# Nanobody variants against the DNA/RNA-binding protein Alba

The target was the DNA/RNA-binding protein Alba, from the TACK group.

Target sequence: MSENTVIVGQKPTMNYVLACLTLFHQGFNDVVIKARGKAISKAVDVANIVQKKFIPTVKVKSLELGSERLVTEKGNVVNLSTITITLTKR

Starting nanobody, numbered sequentially along the chain: EVQLVESGGGLVQAGGSLRLSCVASGIPVSKIYAAWYRQPPGNERDWVATIIREITFYADSVKGRFTVSRDNAKNTLYLQMNSLEPEDTATYYCWDVERDIWGQGTLVTVSS

Structure prediction before any mutation:
Amino acid sequence: MSENTVIVGQKPTMNYVLACLTLFHQGFNDVVIKARGKAISKAVDVANIVQKKFIPTVKVKSLELGSERLVTEKGNVVNLSTITITLTKR
Amino acid sequence: EVQLVESGGGLVQAGGSLRLSCVASGIPVSKIYAAWYRQPPGNERDWVATIIREITFYADSVKGRFTVSRDNAKNTLYLQMNSLEPEDTATYYCWDVERDIWGQGTLVTVSS
């Protein structure tokens, strides 16, 4: 797992925003935001809040859409949408 | 009701220093996610700096010259501006980012 990656889950949106800001403060030029399924909307919210409210010079470097095959605890196969958002200071 | 009031602007020679104050009322300044913006004459507001808890960020044009800080006892945010250049001439605003509340601004003029 990359040190510059924030995986968005069930916590409040601001937890992930602060994680992104902390990584930029630590000196990473790029911060990667990943999410699956229902968490995708929150990941987009996180990226928007970082860029539009806290560090306006940050840009979306890339946005990658995908799908991930998961096997549930019951053995069922599901496909989840995924997003990878890369934010950059430069 | 949250209010922000800037002060400390004025006329200063290039190379000089100035400290701006942003006094908060209605909320402890320690709970504000704050930013400093500036509006040069005839131009749009430009981001200067952000302070969140203990974390600070600076625009490239001011990095190394400007410092944000907080005095919780005075409920005040500061912008210390050193090595001022004529290009720093602007009205400076503090902004409560979460509540979208701006101060009224304080004018800084840097002369050659």

All structures and outcomes described here were computed predictions, not measurements.

1. With E54D, the complex was predicted to form about as readily as with the starting design, which remained the running best. Binder Glu54, in CDR2, had no lasting contact with the target, and neither did Asp54. Shortening the side chain while keeping its negative charge probably left the interface undisturbed.

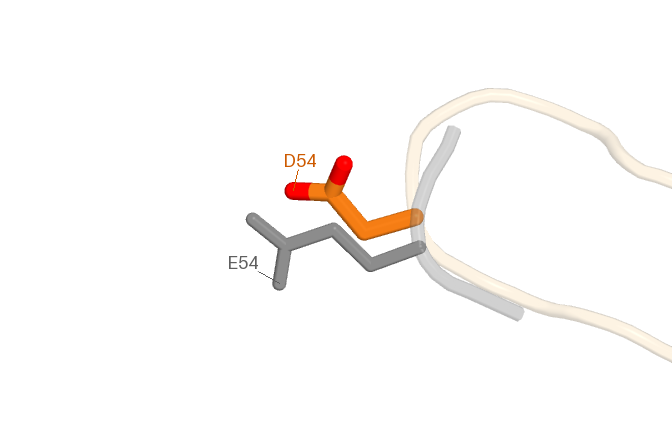
Close-up of E54D, with the old side chain gray and the new one orange; target residues, otherwise blue, are too distant to be drawn. Dashes in these pictures mark polar contacts in a single prediction; the discussion ignores those that don't recur across predictions.

2. The computed binding call for W95D was a loss. Binder Trp95, in CDR3, only grazed target Lys53, yet the Asp95 variant could not be placed reliably on the target. A possible charge pairing with the lysine apparently did not make up for the large ring, which may have supported the binder's own structure.

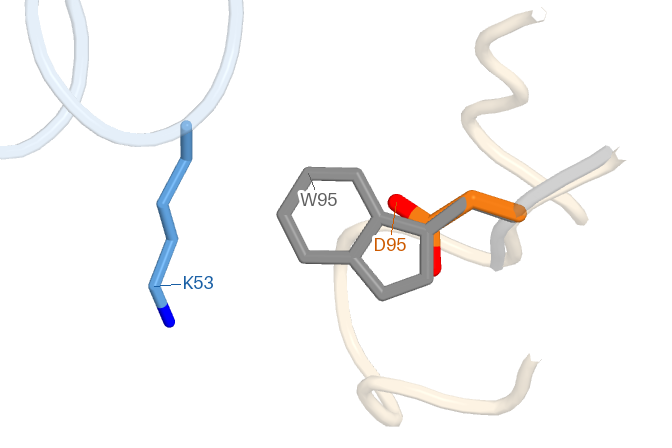
W95D beside target Lys53, with the variant laid onto the earlier design's pose.

3. The T56S variant was predicted to bind about as strongly as the running best, and was not kept. Binder Thr56, in CDR2, brushed target His25, and Ser56 did the same. The methyl group that distinguishes threonine from serine therefore seemed to contribute little here.

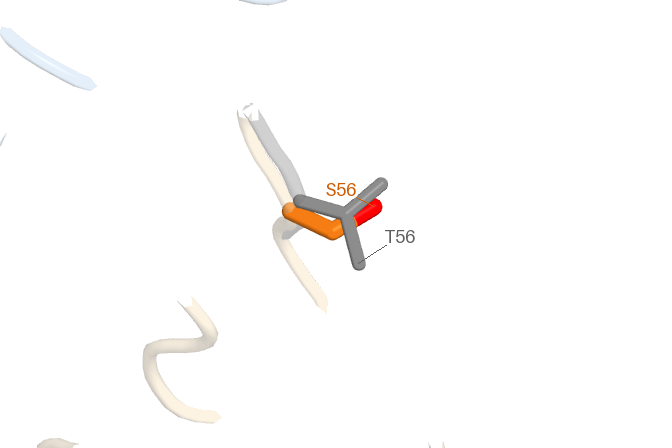
T56S, with no target residue near enough to be drawn.

4. When V97W was introduced into the running best, modelled binding was weakened. Binder Val97, in CDR3, had rested against target Lys53 and Phe54, whereas the variant had no dependable bound arrangement. Tryptophan is much larger than valine, and it may not have fitted against this helical part of the target.

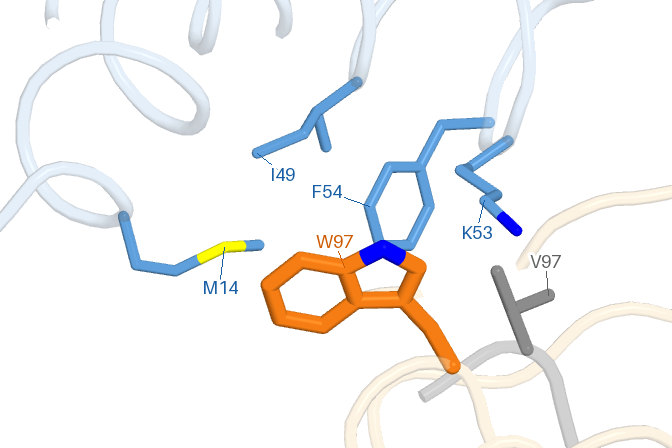
V97W with target Met14, Ile49, Lys53 and Phe54.

5. With T56S and F57V made together, the binder was expected to bind about equally well, and neither edit was kept. Binder Phe57, in CDR2, had lain against target Leu21, Phe24, His25 and Ile55; Val57 retained only His25 and Ile55. However, the backbone of binder Ser56 hydrogen-bonded to target His25, and binder Ile55 reached target Leu21. These additions may have offset the lost ring, although binder Lys63 also came near the like-charged target Lys89.

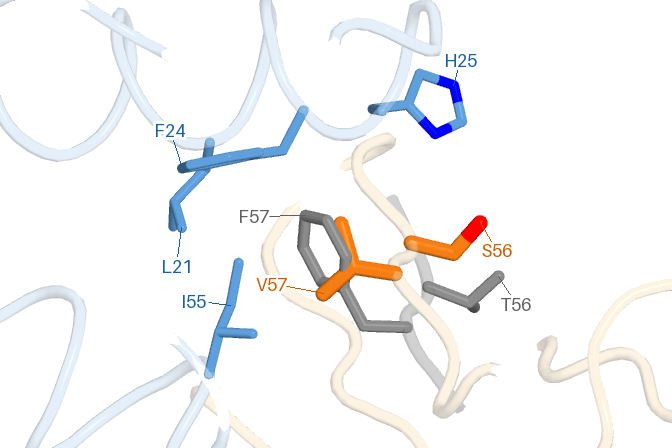
F57V and T56S with target Leu21, Phe24, His25 and Ile55.

6. Comparing Y33F plus T56A with the running best, the predicted binding advantage went to the running best. Binder Tyr33, in CDR1, had packed against target Met14 and Phe54, while binder Thr56 had skimmed target His25. The variant's position on the target was uncertain. Each edit removed a hydroxyl group, but their effects could not be separated.

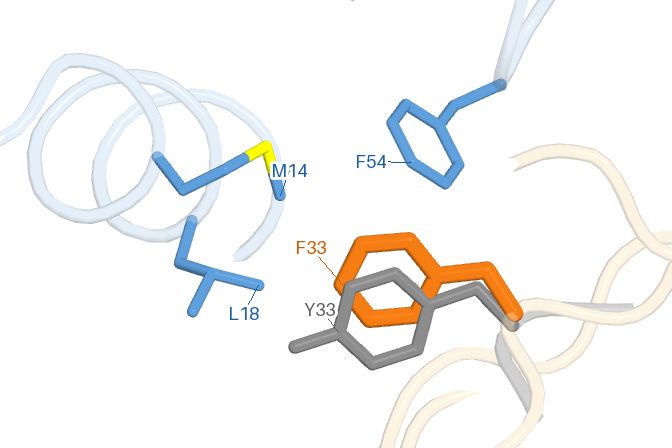
Y33F with target Met14, Leu18 and Phe54, the variant overlaid on the earlier design's pose.

7. With Y33N and I52L, the complex was predicted to form less readily. Binder Ile52, in CDR2, had contacted target Leu18, Leu21 and Phe54, sharing a hydrophobic patch with binder Tyr33. No convincing binding mode emerged for the variant. Replacing the ring with a small polar amide, moving the branch point at position 52, or both may have spoiled the fit.

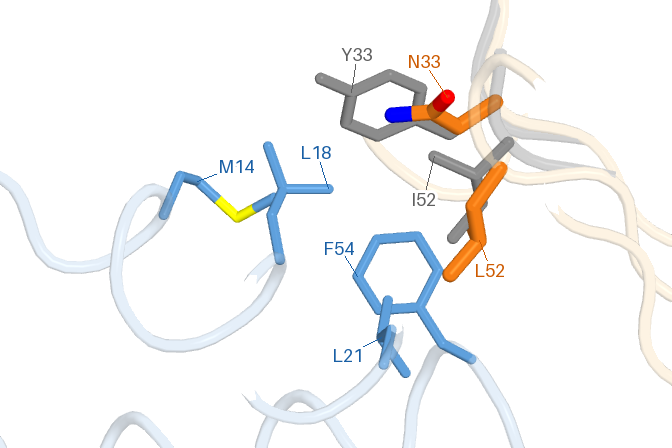
I52L and Y33N with target Met14, Leu18, Leu21 and Phe54, the variant laid onto the earlier design's pose.

8. For F57M, the computed binding call was a loss. The contacts of binder Phe57 with target Leu21, Phe24, His25 and Ile55 gave way to a poorly defined complex. Hydrophobic character alone thus appeared insufficient. Methionine's flexibility may have been the difficulty, since the smaller but stiffer valine had been tolerated alongside T56S.

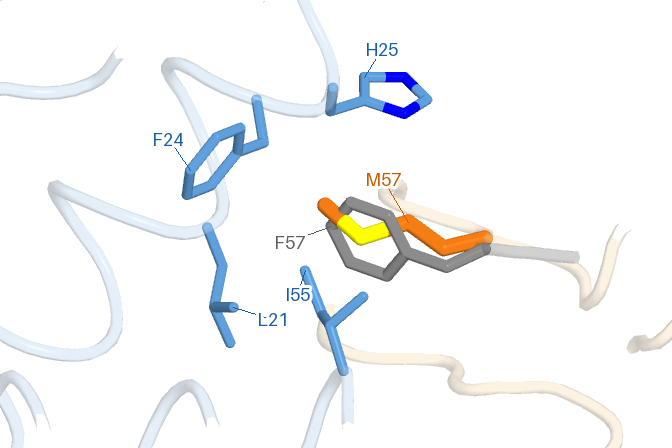
F57M with target Leu21, Phe24, His25 and Ile55.

9. The variant carrying Y33D and I52F was predicted to bind about as strongly as the running best, and was not carried forward. Binder Asp33 lost target Met14 and barely reached Phe54. Binder Phe52, however, kept the contacts with target Leu18, Leu21 and Phe54 and extended to Met14, while the backbone of binder Thr56 gained a hydrogen bond to target His25. The new ring plausibly covered the surface that the tyrosine had vacated.

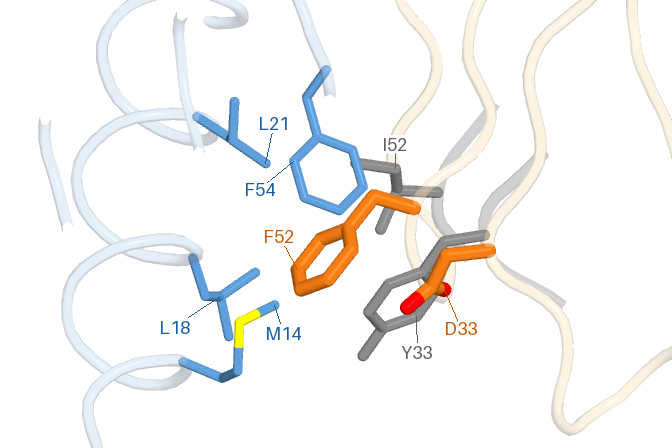
I52F and Y33D with target Met14, Leu18, Leu21 and Phe54.

10. When Y33W and F57Y were introduced together, modelled binding was weakened. Binder Tyr33 had covered target Met14 and Phe54, and binder Phe57 the patch around target Leu21 and Phe24; the variant could not be positioned with confidence. Both edits enlarged an aromatic side chain, so crowding was possible at either site, but neither was tested alone.

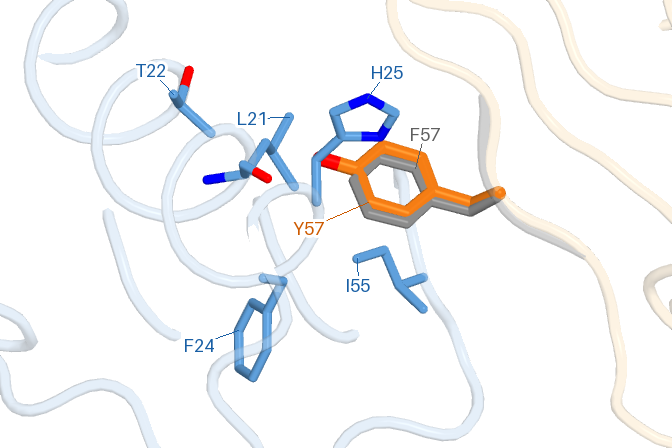
F57Y with target Leu21, Thr22, Phe24, His25 and Ile55, the variant superimposed on the earlier design's pose.

11. With V97T, the binder was expected to bind the target far better, and this variant became the running best. Binder Val97 had packed against target Lys53 and Phe54. Thr97 gave up Phe54, stayed against Lys53 and formed a hydrogen bond to it through the binder's backbone. Threonine has nearly the shape of valine, with a hydroxyl replacing a methyl. Because the new bond involved the backbone, the hydroxyl may have acted indirectly, favoring a loop position that suited the lysine.

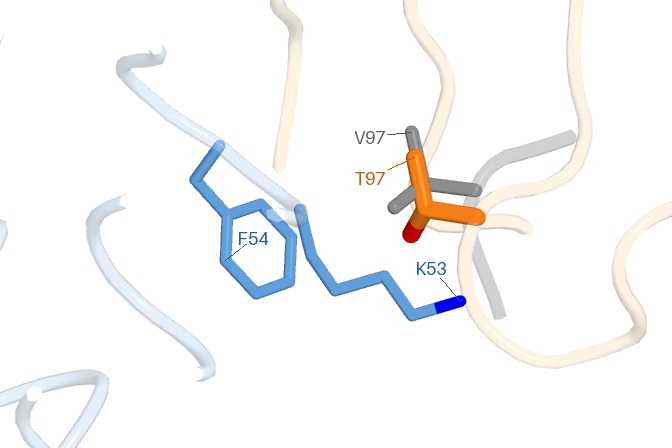
V97T with target Lys53 and Phe54.

12. Between the F57I plus T97P variant and the running best, predicted binding favored the running best by a wide margin. Binder Thr97 had hydrogen-bonded to target Lys53, and binder Phe57 had covered the patch around target Phe24, but the variant had no trustworthy placement. Proline restricts the backbone and may have disrupted the bonding geometry, although the loss of the ring at position 57 could also have contributed.

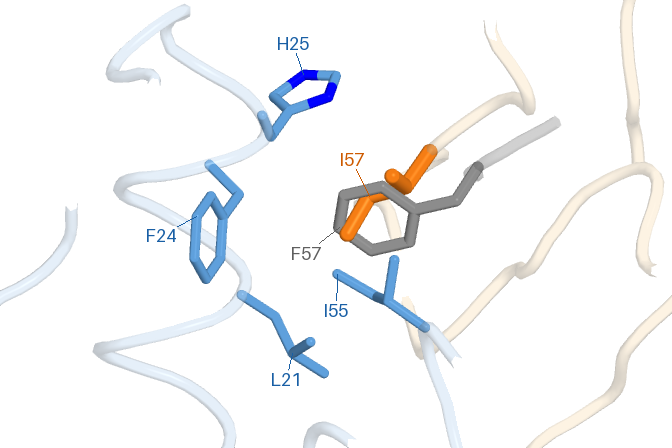
F57I with target Leu21, Phe24, His25 and Ile55.

13. With R53L, the complex was predicted to form about as readily as before, and the edit was not kept. Binder Arg53, in CDR2, had made only glancing contact with target Leu18, whereas Leu53 packed against it. The two leucines were chemically well matched, but this added hydrophobic contact brought no evident benefit.

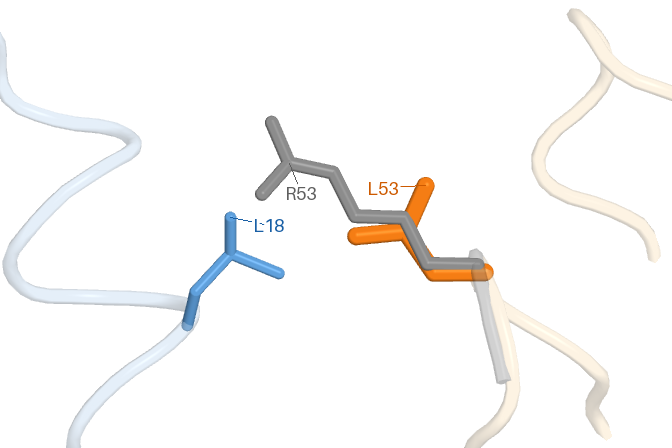
R53L with target Leu18.

14. The computed binding call for Y33I with T50E was a large loss. Binder Thr50, in CDR2, had both lain against target Phe54 and hydrogen-bonded to its backbone, while binder Tyr33 had contacted target Met14 and Phe54. The variant lacked a reliable bound position. A longer, charged glutamate probably suited this hydrophobic site poorly, though the simultaneous removal of the tyrosine ring prevented a firm attribution.

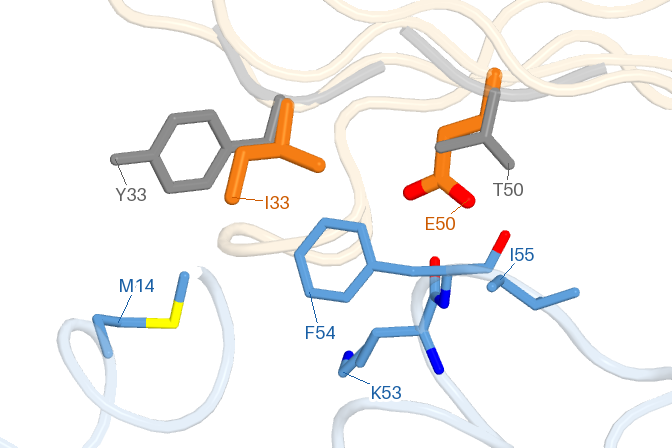
T50E and Y33I with target Met14, Lys53, Phe54 and Ile55, the variant laid onto the earlier design's pose.

15. The variant carrying T50I and W95Y was predicted to bind far less strongly than the running best. In the running best, binder Trp95 now packed against target Lys53, and binder Thr50 retained its hydrogen bond to the backbone of target Phe54. The variant's contacts could not be assigned. Isoleucine has no hydroxyl for such a bond, and tyrosine offers a smaller ring than tryptophan, so either edit could have been responsible.

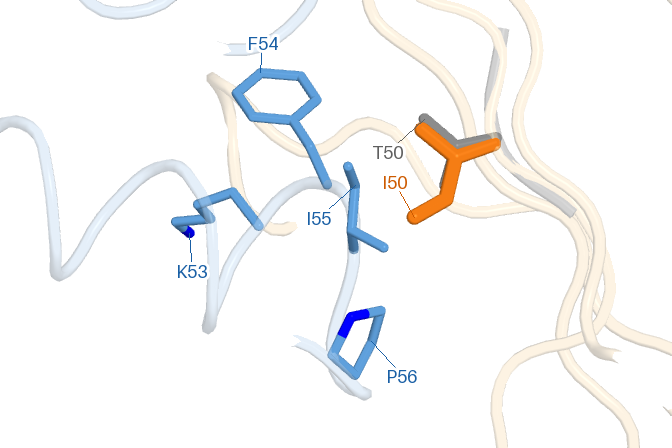
T50I with target Lys53, Phe54, Ile55 and Pro56, the variant overlaid on the earlier design's pose.

16. When Y33L and T97S were introduced into the running best, modelled binding was greatly weakened. No well-defined complex replaced the one in which binder Tyr33 met target Met14 and Phe54 and binder Thr97 engaged target Lys53. Leucine lacked the flat ring, and serine kept the hydroxyl but lost the branched shape. Shape may thus have mattered at either position.

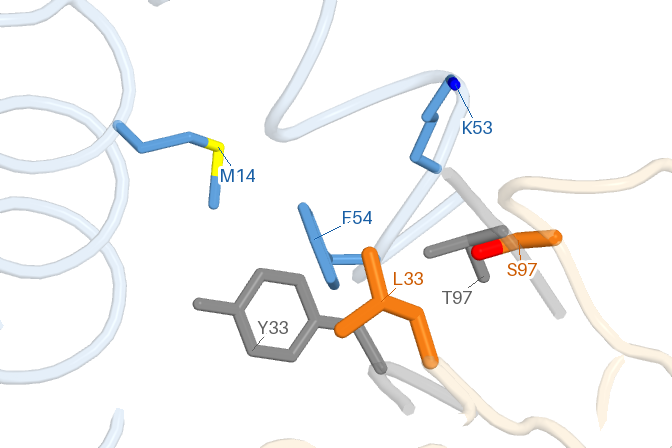
Y33L and T97S with target Met14, Lys53 and Phe54.

17. With I52V, the binder was expected to bind better, and the edit joined V97T in the running best. Binder Ile52 had contacted target Leu18, Leu21 and Phe54, whereas Val52 kept only Leu21 and Phe54. The contacts did not explain the gain. Possibly the shorter side chain, still branched next to the backbone, let its neighbors settle more comfortably.

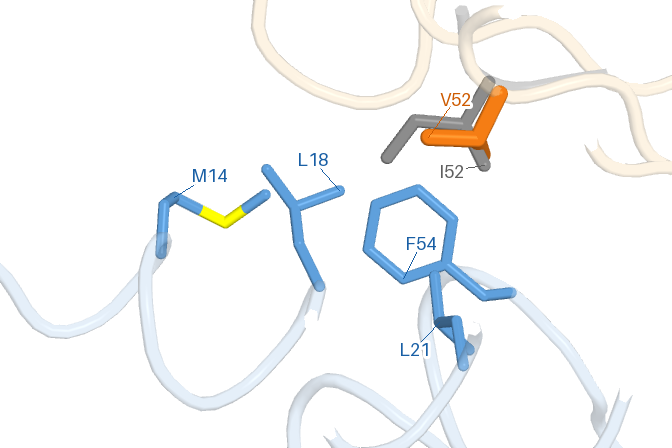
I52V with target Met14, Leu18, Leu21 and Phe54.

18. Comparing V29A plus I55L with the running best, the predicted binding advantage went to the variant, and both edits were kept. Binder position 29, in CDR1, made no persistent target contact as valine or alanine. In CDR2, binder Ile55 had rested on target Thr22 and His25, and Leu55 added Leu21. Broader hydrophobic packing along this helix was a plausible cause, but an indirect effect of V29A could not be excluded.

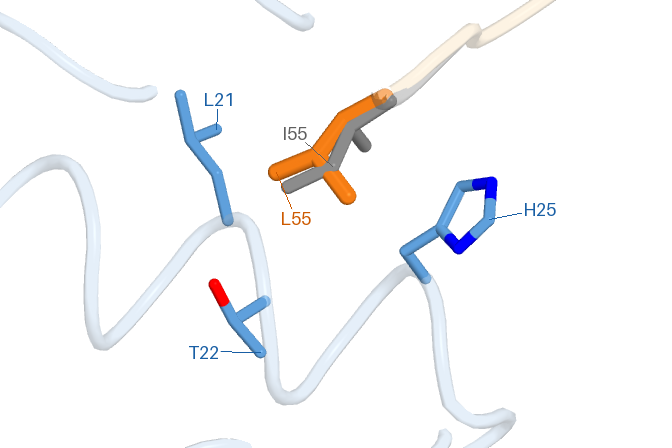
I55L with target Leu21, Thr22 and His25.

The best design overall carried V29A, I52V, I55L and V97T. It was predicted to bind far better than the starting nanobody, and its interface was modelled with confidence.

Final sequence: EVQLVESGGGLVQAGGSLRLSCVASGIPASKIYAAWYRQPPGNERDWVATIVRELTFYADSVKGRFTVSRDNAKNTLYLQMNSLEPEDTATYYCWDTERDIWGQGTLVTVSS

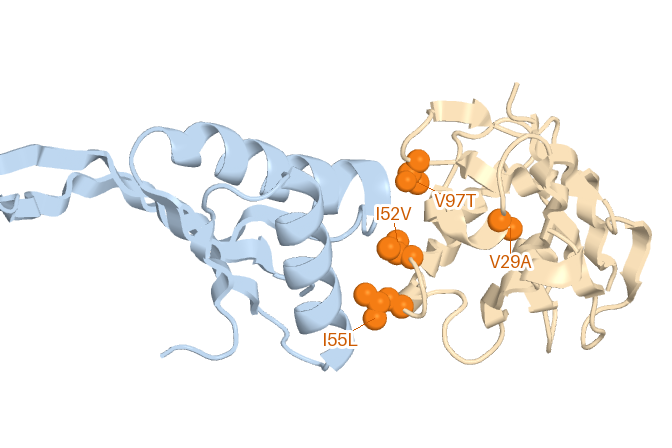
The whole final complex, with the target pale blue, the binder pale orange and the side chains that differ from the start as orange spheres.

Taken together, the predictions favored a binder that combined closely fitted hydrophobic packing with hydrogen bonds to target Lys53 and Phe54. Threonine was preferred at binder position 97, where it gave the largest gain, and was retained at position 50, where it bonded to the backbone of target Phe54. Binder Trp95 supplied a large aromatic surface against target Lys53. The binder's framework Trp47, which was never edited, lay against the target loop of Ile55, Pro56 and Thr57.

On the helical target surface from Met14 to His25 and around Phe54, the predictions favored aromatic side chains at binder positions 33 and 57, namely tyrosine and phenylalanine, with a compact valine at 52. Leucine was favored at 55, though tested only with V29A. Either ring could be given up without an evident cost only in paired edits that brought new contacts nearby.

The predictions argued against a bulky residue at binder position 97, aspartate at 95 and methionine at 57. Less certainly, because the evidence came from paired edits, they also disfavored proline or serine at 97, replacing Thr50, and changing Tyr33 without another side chain to cover target Met14.